A phenylalanine juts from a helix of this HIT domain-containing protein, right beside the open edge of a beta sheet. A 71-residue minibinder was modelled against that site, laying one strand along the sheet and a helix across the ring. All the structures and binding effects described here were computed, and it would take experiments to confirm them.

Target sequence: MTTANQCIFCNMAQDPTHDAPVYRDDRVFAIKDINPKAPVHMLIIPNMHIASLAYVGPGQVPIMGHMFVVAEEIARREGVTLSGYRLVLNQGEDSGQEIPHPHMHLLGGKKLGAMG

Starting binder: NHKIVVERVVEVRREPLGVIATFTRWRYDDGTIAFQLIIDFPPLKEGTDIKLLIDVQEEIFLIFLEKIKNN

The predicted pose of the binder on its target:
């Protein structure tokens, strides 16, 4: 179990000078996946370490909504809006989540199968 | 240890044509859940109004929130 002070995404959120994010604002940031499954494979990540998306309170709902807005903007910037893209949001180990900090996958630039 | 898997396909039919959203849920004995939301945005004709994509995305998000709340 990773705590917030050991979380790689929390560290990236707090230190923008060491990373070259594709996108960043006061609520979310986006980076390229280190092991891409498609020509476009981005992670949209809330700056805040939200314990679980499964129990989202009113304060976290706007952040989740903003993640979708940013995902669409990145899809346009990367040129996959017309060709098609996939958004994936996993919560919990059985879904395939490996880092216990919420993040949304954006995949595009190829025909996508069950898992890219 | 019991898992409850809910697989749901949501197709929102608009111009442009259909976005498909799939929601899978694992519910455990201790009341916790895991989930996977997959949203496929299909290829669209050039000139498609991006506002339609944003509207569809918002609709899917609201459905998703309802499904999480009603676990």
């Amino acid at each position: 179990m990773t705590t917030a002070n050991q979380c790689i995404f929390c560290n990236m959120a707090q230190d923008p000078t060491h990373d070259a994010p594709v996108y960043r604002d006061d609520r979310v940031f986006a980076i390229k996946d280190i092991n891409p499954k498609a020509p476009v494979h981005m992670l949209i990540i809330p700056n805040m370490h939200i314990a679980s998306l499964a129990y989202v309170g009113p304060g976290q709902v706007p952040i989740m909504g903003h993640m979708f807005v940013v995902a669409e903007e990145i899809a346009r910037r990367e040129g996959v809006t017309l060709s098609g893209y996939r958004l994936v949001l996993n919560q919990g180990e059985d879904s395939g989540q490996e880092i216990p900090h919420p993040h949304m996958h954006l995949l595009g630039g190829k025909k996508l199968g069950a898992m890219g | 240890n019991h898992k409850i898997v809910v697989e749901r396909v949501v197709e929102v039919r608009r111009e442009p044509l259909g976005v498909i959203a799939t929601f899978t849920r694992w519910r455990y004995d201790d009341g916790t859940i895991a989930f996977q939301l997959i949203i496929d945005f299909p290829p669209l004709k050039e000139g498609t109004d991006i506002k339609l994509l944003i509207d569809v995305q918002e609709e899917i998000f609201l459905i998703f929130l309802e499904k999480i709340k009603n676990n």

In the starting model, the binder's third strand paired with the target's backbone from Tyr85 to Gln91, while its helix covered the target's Met64, Gly65 and that phenylalanine, Phe68. Each mutant was compared with the baseline, meaning the best design up to that point. Edits always refer to the binder.

The first mutant combined I39V and P43L. On the pairing strand, Ile39 had rested against the target's Phe68 and bonded to the backbone of Leu87, while Pro43, in the following loop, lay against target Ser83. The modelled interface deteriorated sharply. Valine kept the backbone bond but lost the ring, and Leu43 only grazed the target. Being a carbon shorter may have left valine with a gap, though the lost proline could also have mattered.

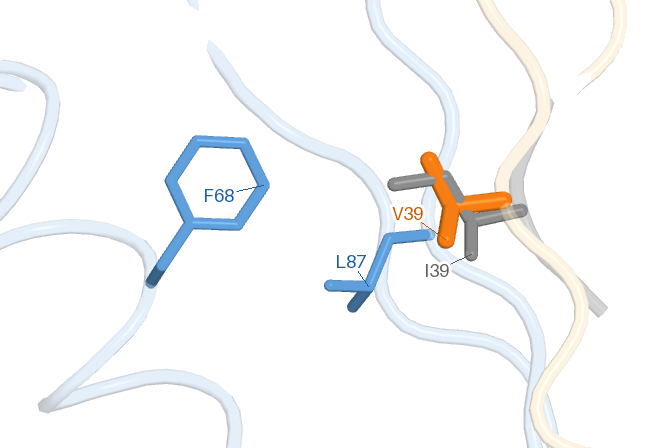
I39V beside target Phe68 and Leu87, with the old side chain gray, the new one orange and target residues blue. The close-ups each come from a single predicted structure, whose polar contacts are dashed; the text goes by what most predictions agree on, which may be fewer bonds.

F35V and D40Y both fell on the pairing strand. Phe35 had nestled among the target's Leu53, Ala54, Leu89 and Gln91, and Asp40 had formed a salt bridge with its Arg86. Together they made the modelled interface deteriorate. Val35 retained only the backbone bond to Gln91, and Tyr40 leaned on the arginine without offering a countercharge. Either loss could explain the result.

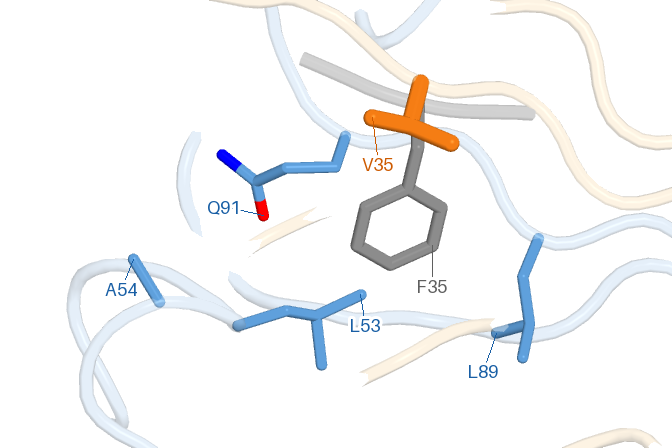
F35V with target Leu53, Ala54, Leu89 and Gln91.

F35I changed the same well-surrounded phenylalanine, alongside I33L, where isoleucine had brushed the target's Ala54 and Tyr55. Again the modelled interface deteriorated. Leu33 hardly reached target Gln91, and Ile35 kept just its backbone bond. Both substitutions at position 35 suggest that a short, branched side chain cannot span the patch a ring covers.

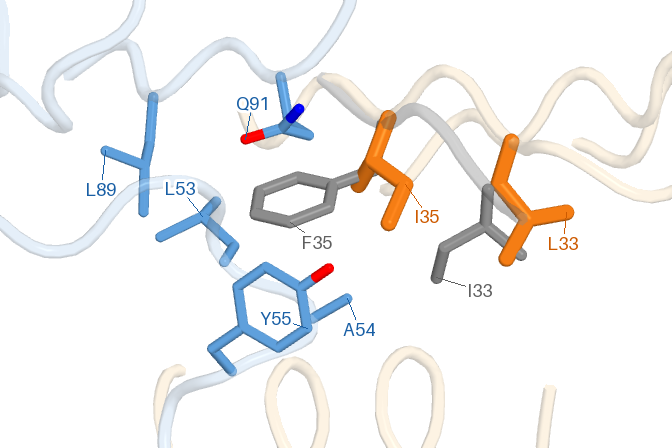
F35I and I33L with target Leu53, Ala54, Tyr55, Leu89 and Gln91.

On the binder's helix came L53M and I68L. The old leucine had skimmed target Thr81, and the isoleucine had sat against target Ala54. The modelled interface improved, and both edits entered the baseline. Met53 reached the target's Glu72 and Thr81, whereas Leu68 made only faint contact with target Leu53. The binder's Gln36 also gained a hydrogen bond to the backbone of target Ser95. Methionine's longer reach may have helped, but it was not tested alone.

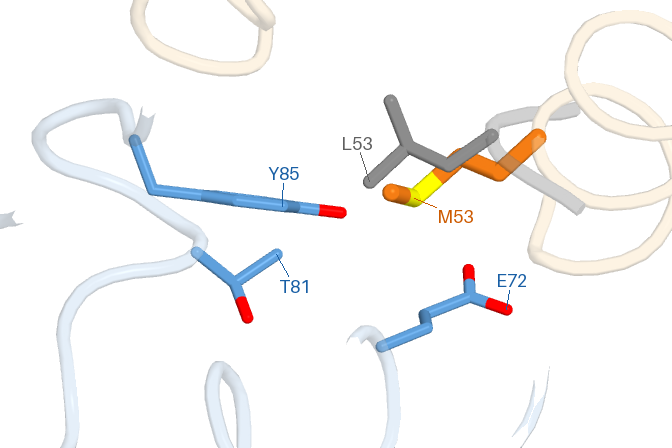
L53M with target Glu72, Thr81 and Tyr85.

Next, I39W replaced the strand residue touching target Phe68, and F64I replaced a helix ring that had lain against the target's Met64 and Leu89. A large deterioration of the modelled interface followed. Trp39 contacted Phe68 and Leu87, but Ile64 found no lasting partner, and binder Leu44 lost its backbone bond to target Leu82. Crowding at one position and a hollow at the other may have shifted the fit.

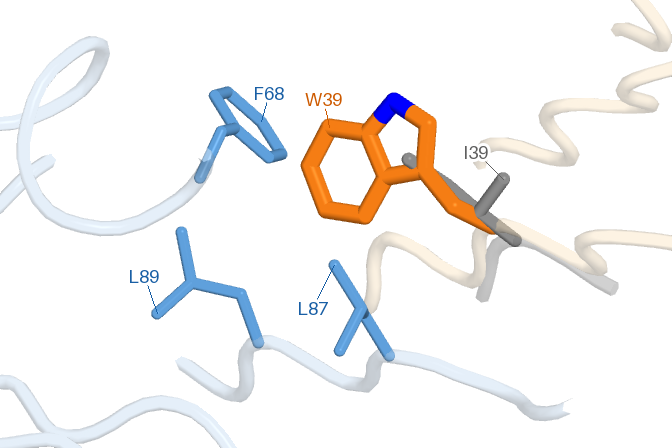
I39W with target Phe68, Leu87 and Leu89.

F41V was paired with E58Q. The strand's Phe41 had touched target Tyr85 and Leu87, while the helix's Glu58 had made no consistent contact. This time the modelled interface improved, and the pair was carried forward. Val41 held both its backbone bond and its contact with Tyr85. Gln58 settled against the target's Gly65 and Phe68 and hydrogen-bonded to the Gly65 backbone. An amide can donate a hydrogen bond where a carboxylate cannot, a plausible source of the gain, although the smaller valine may have contributed.

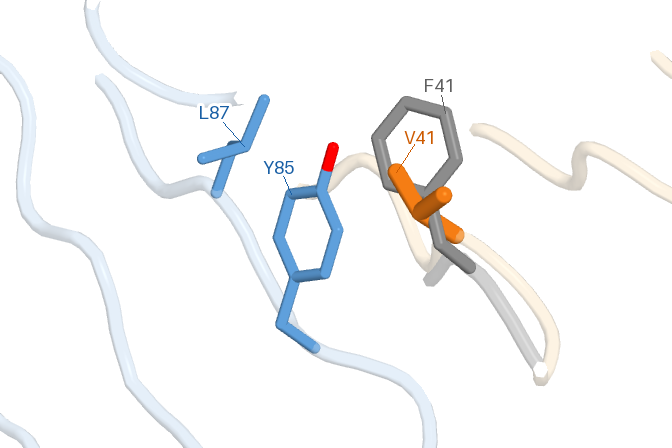
F41V with target Tyr85 and Leu87.

I39M and Q58S altered two of the binder residues touching target Phe68, including the glutamine bonded to Gly65. The modelled interface deteriorated. Met39 preserved isoleucine's contacts, but Ser58 scarcely reached the target helix. Serine was probably too short to keep the hydrogen bond, and methionine's flexibility may have added a cost.

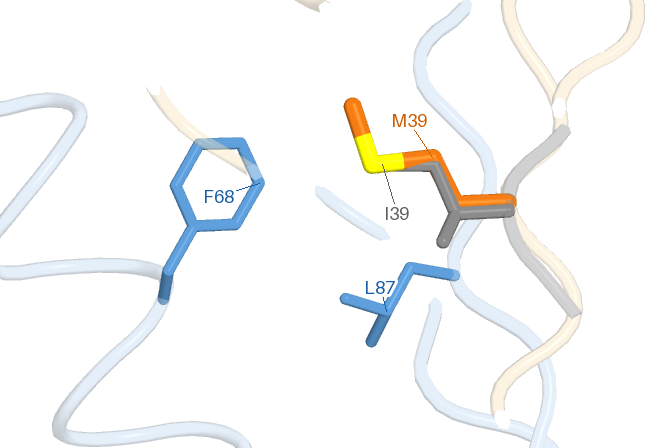
I39M with target Phe68 and Leu87.

Another mutant carried Y28N and K69W. Tyr28, on the second strand, had lain against target Asp94 and bonded to its backbone; Lys69, near the helix end, had bonded to the backbone of target Val56. Here the modelled interface deteriorated too. Asn28 had no stable contact and Trp69 only brushed the surface, so the likely cost was two lost hydrogen bonds at the rim.

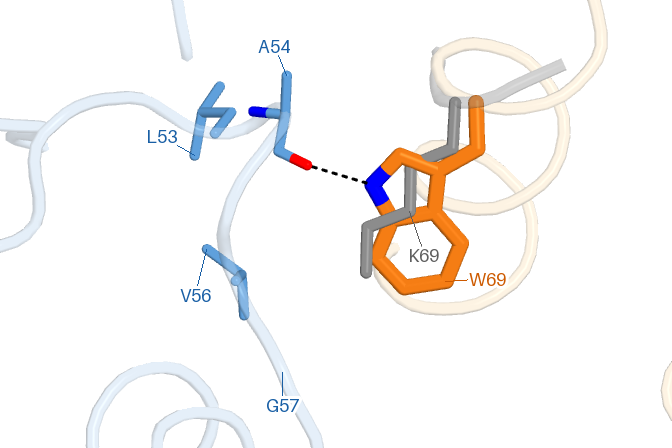
K69W with target Leu53, Ala54, Val56 and Gly57.

Y28H and I39E exchanged the tyrosine at target Asp94 and the isoleucine at target Phe68. The modelled interface deteriorated severely, and the binder could not be placed reliably. That left no new contacts to interpret, but burying a negative charge beside a nonpolar ring is generally expensive.

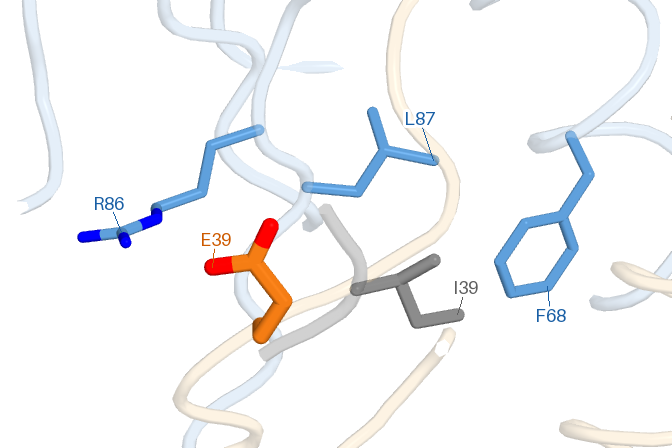
I39E laid onto the earlier design's pose, with target Phe68, Arg86 and Leu87.

P43Y and I50L involved the loop proline, which lay against the target's Ser83 and Gly84, and a helix isoleucine resting on its Glu72. The result was a deterioration in the modelled interface. Tyr43 met target Leu82 instead, and Leu50 nearly lost Glu72. Proline may help shape this loop, though neither of its replacements was tested alone.

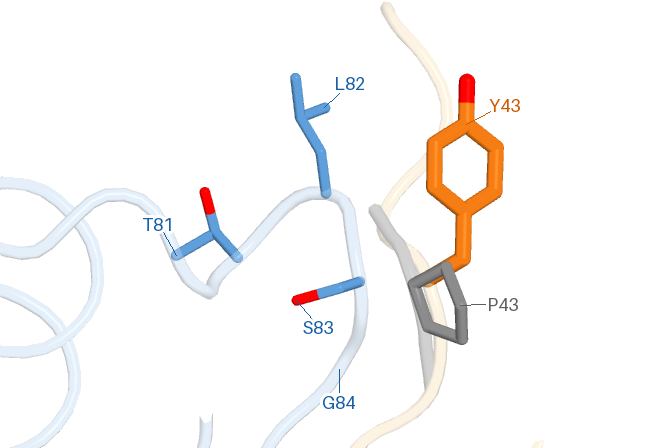
P43Y with target Thr81, Leu82, Ser83 and Gly84.

P42D arrived with F64S. The loop's Pro42 had only skirted target Thr81 and Gly84, while the helix's Phe64 leaned on target Leu53 in this baseline. The modelled interface deteriorated greatly, with no trustworthy arrangement of the two chains. As with F64I, removing a large hydrophobic ring is a reasonable suspect, though a loosened loop could share the blame.

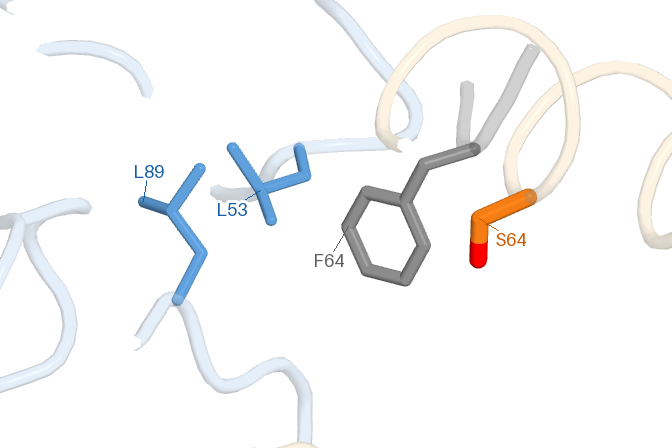
F64S laid onto the earlier design's pose, with target Leu53 and Leu89.

I39R and L44Y changed the isoleucine beside target Phe68 and a loop leucine that had touched target Thr81 and bonded to its backbone. Once more the modelled interface deteriorated steeply, leaving the binder's position uncertain. Taken with I39E, this suggests that the nonpolar surroundings of position 39 suit neither sign of charge.

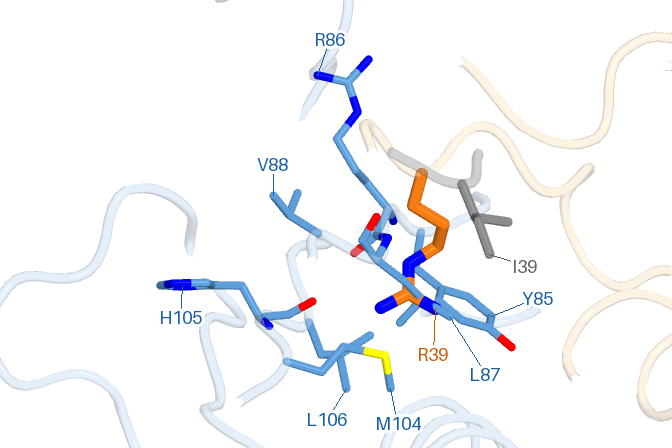
I39R laid onto the earlier design's pose, with target Tyr85 to Val88 and Met104 to Leu106.

M53L and L68I restored two starting residues on the helix. By now Met53 had no persistent target contact, and Leu68 touched the target's Leu53, Ala54 and Gln91. The modelled interface improved, making this the baseline. Ile68 kept the same partners, the binder's Leu53 grazed target Glu72 and Tyr85, and its Phe64 regained target Leu89. The opposite swap had helped earlier, so the value of this pair apparently depended on the residues at 41 and 58. The contacts explain the reversal only partly.

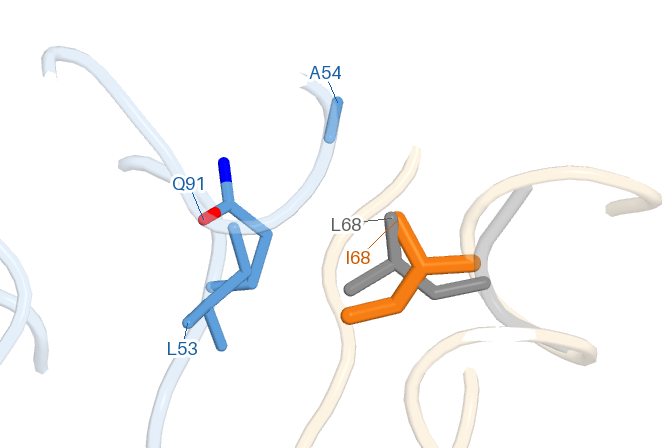
L68I with target Leu53, Ala54 and Gln91.

A34S and Q58R followed. The strand's Ala34 had lightly touched target Gln91 and Gly92, and Gln58 had held its bond to target Gly65. The modelled interface was essentially unchanged, so the baseline stayed. Ser34 picked up target Ser95, while Arg58 lost the hydrogen bond and only skimmed the helix. A gain and a loss may have cancelled.

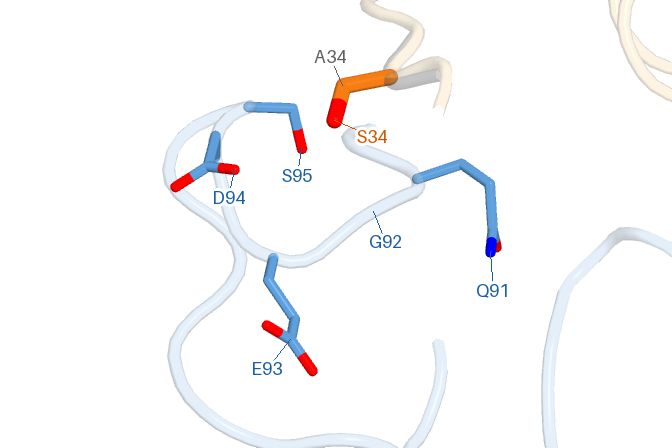
A34S with the target stretch from Gln91 to Ser95.

D40E lengthened the acid paired with target Arg86, and Q57L replaced a helix glutamine lying against target Phe68. The modelled interface held about level, and neither edit was kept. Glu40 maintained the salt bridge, and Leu57 touched both Phe68 and Leu87, although binder Ile54 slipped off the ring. Both replacements seemed able to do the old residues' jobs.

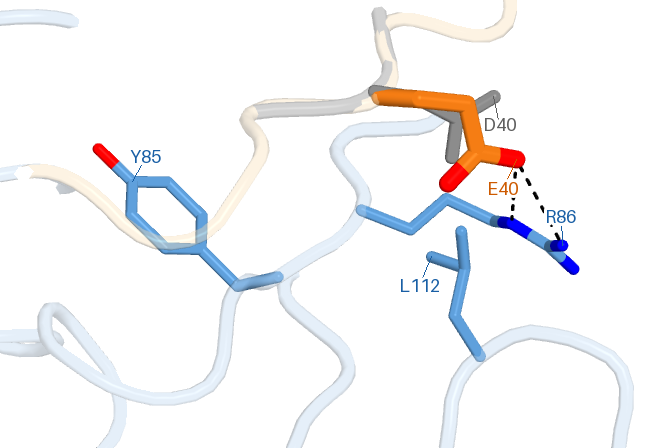
D40E with target Tyr85, Arg86 and Leu112.

In the mutant with A34G and L44Y, the outgoing alanine had made only glancing contacts near target Gln91, and the leucine had sat on target Thr81. The modelled interface deteriorated. Yet Tyr44 kept its backbone bond and added hydrogen bonds to the target's Glu72 and Tyr85. Glycine may have made the strand too flexible, and binder Phe64 also lost target Leu89. Since Tyr44 could be accommodated here, Arg39 looks the likelier cause of the earlier collapse.

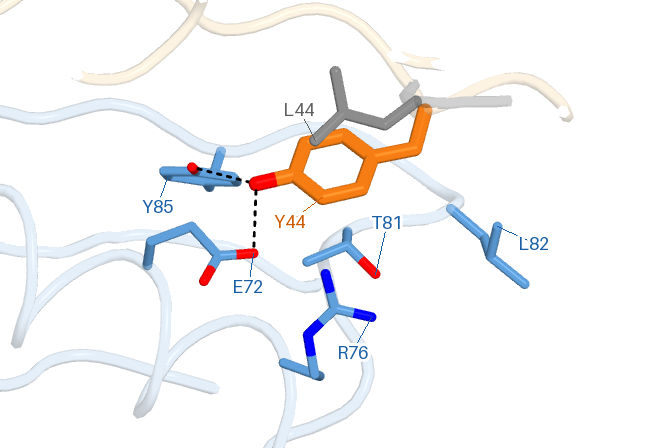
L44Y with target Glu72, Arg76, Thr81, Leu82 and Tyr85.

Q57F and F61L effectively moved a ring one turn along the binder's helix. Gln57 had touched target Phe68, while Phe61 had spanned the target's Met64, Phe68 and Leu89. With this exchange the modelled interface deteriorated. Phe57 added target Tyr85 and Leu87, but Leu61 fell short of Leu89, and binder Gln58 lost its hydrogen bond. The new ring apparently could not make up for the disturbance around it.

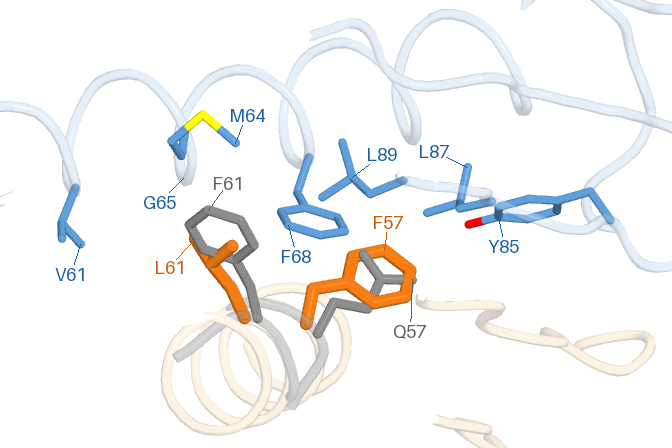
F61L and Q57F with target residues including Met64, Gly65, Phe68, Tyr85, Leu87 and Leu89.

Y28R came with L65Y. Tyr28 had rested on target Asp94, and the helix's Leu65 on target Leu53 and Val56. The modelled interface deteriorated, even though Arg28 formed a salt bridge with Asp94 and Tyr65 bonded to the Val56 backbone. Meanwhile binder Lys69 lost its own bond to Val56, and binder Leu62 parted from target Val61. The tyrosine may have displaced useful neighbors, and exposed salt bridges often repay little.

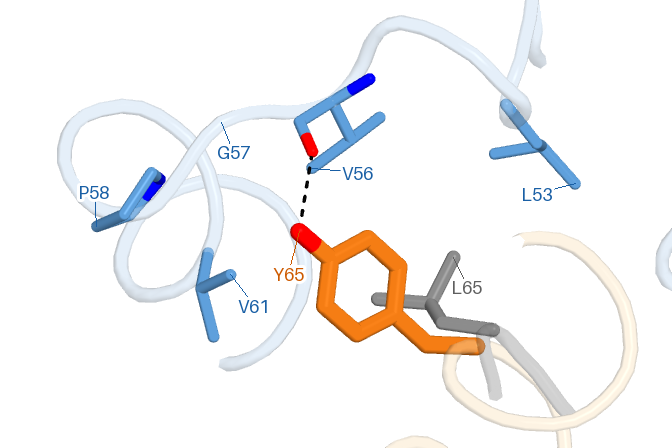
L65Y with target Leu53, Val56, Gly57, Pro58 and Val61.

L37I and D40E were both strand edits. Leu37 had met target Leu89 through backbone and side chain, and Asp40 had paired with target Arg86. The modelled interface deteriorated. Both positions kept their partners, but on the binder's helix Phe64 lost target Leu89 and Ile68 lost target Gln91. Because D40E had appeared in a neutral mutant, suspicion falls on Ile37, whose branch near the backbone may have nudged the helix.

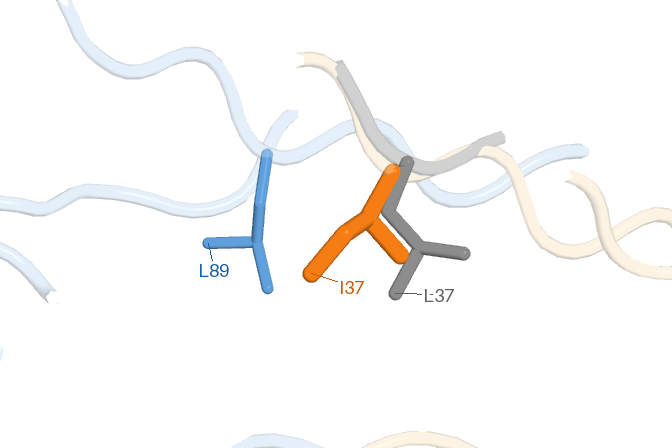
L37I with target Leu89.

The best design overall was the baseline left by M53L and L68I. It differed from the start only by F41V and E58Q, yet its modelled interface was greatly improved and was predicted with confidence.

Best binder: NHKIVVERVVEVRREPLGVIATFTRWRYDDGTIAFQLIIDVPPLKEGTDIKLLIDVQQEIFLIFLEKIKNN

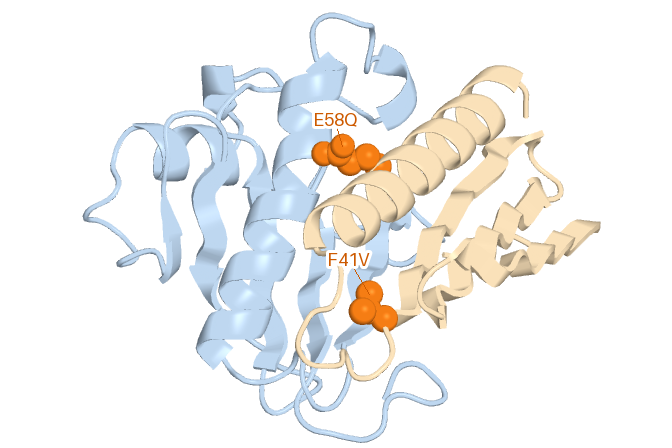
The whole final complex, with the target pale blue, the binder pale orange and side chains that differ from the start as orange spheres.

For this target, the predictions favor a strand whose positions 35, 37, 39 and 41 bond to the backbone of the target's Gln91, Leu89, Leu87 and Tyr85. The preferred side chains were phenylalanine at 35, leucine at 37 and isoleucine at 39, with an acid at 40 facing target Arg86. Valine at 41 was favored together with glutamine at 58, which reached the backbone of target Gly65.

On the binder's helix, the predictions favor rings at 61 and 64 over the nonpolar surface formed by the target's Leu53, Met64, Phe68 and Leu89, with aliphatic side chains at 65 and 68. The binder's Tyr28, Pro43, Leu44 and Lys69 held the edges. Since edits came in pairs, these individual preferences remain inferences. The models argue most strongly against putting a charge or a different size at 39 and against removing the ring at 64. They also discourage shrinking 35, or adding bulky residues at the rim simply for their extra contacts.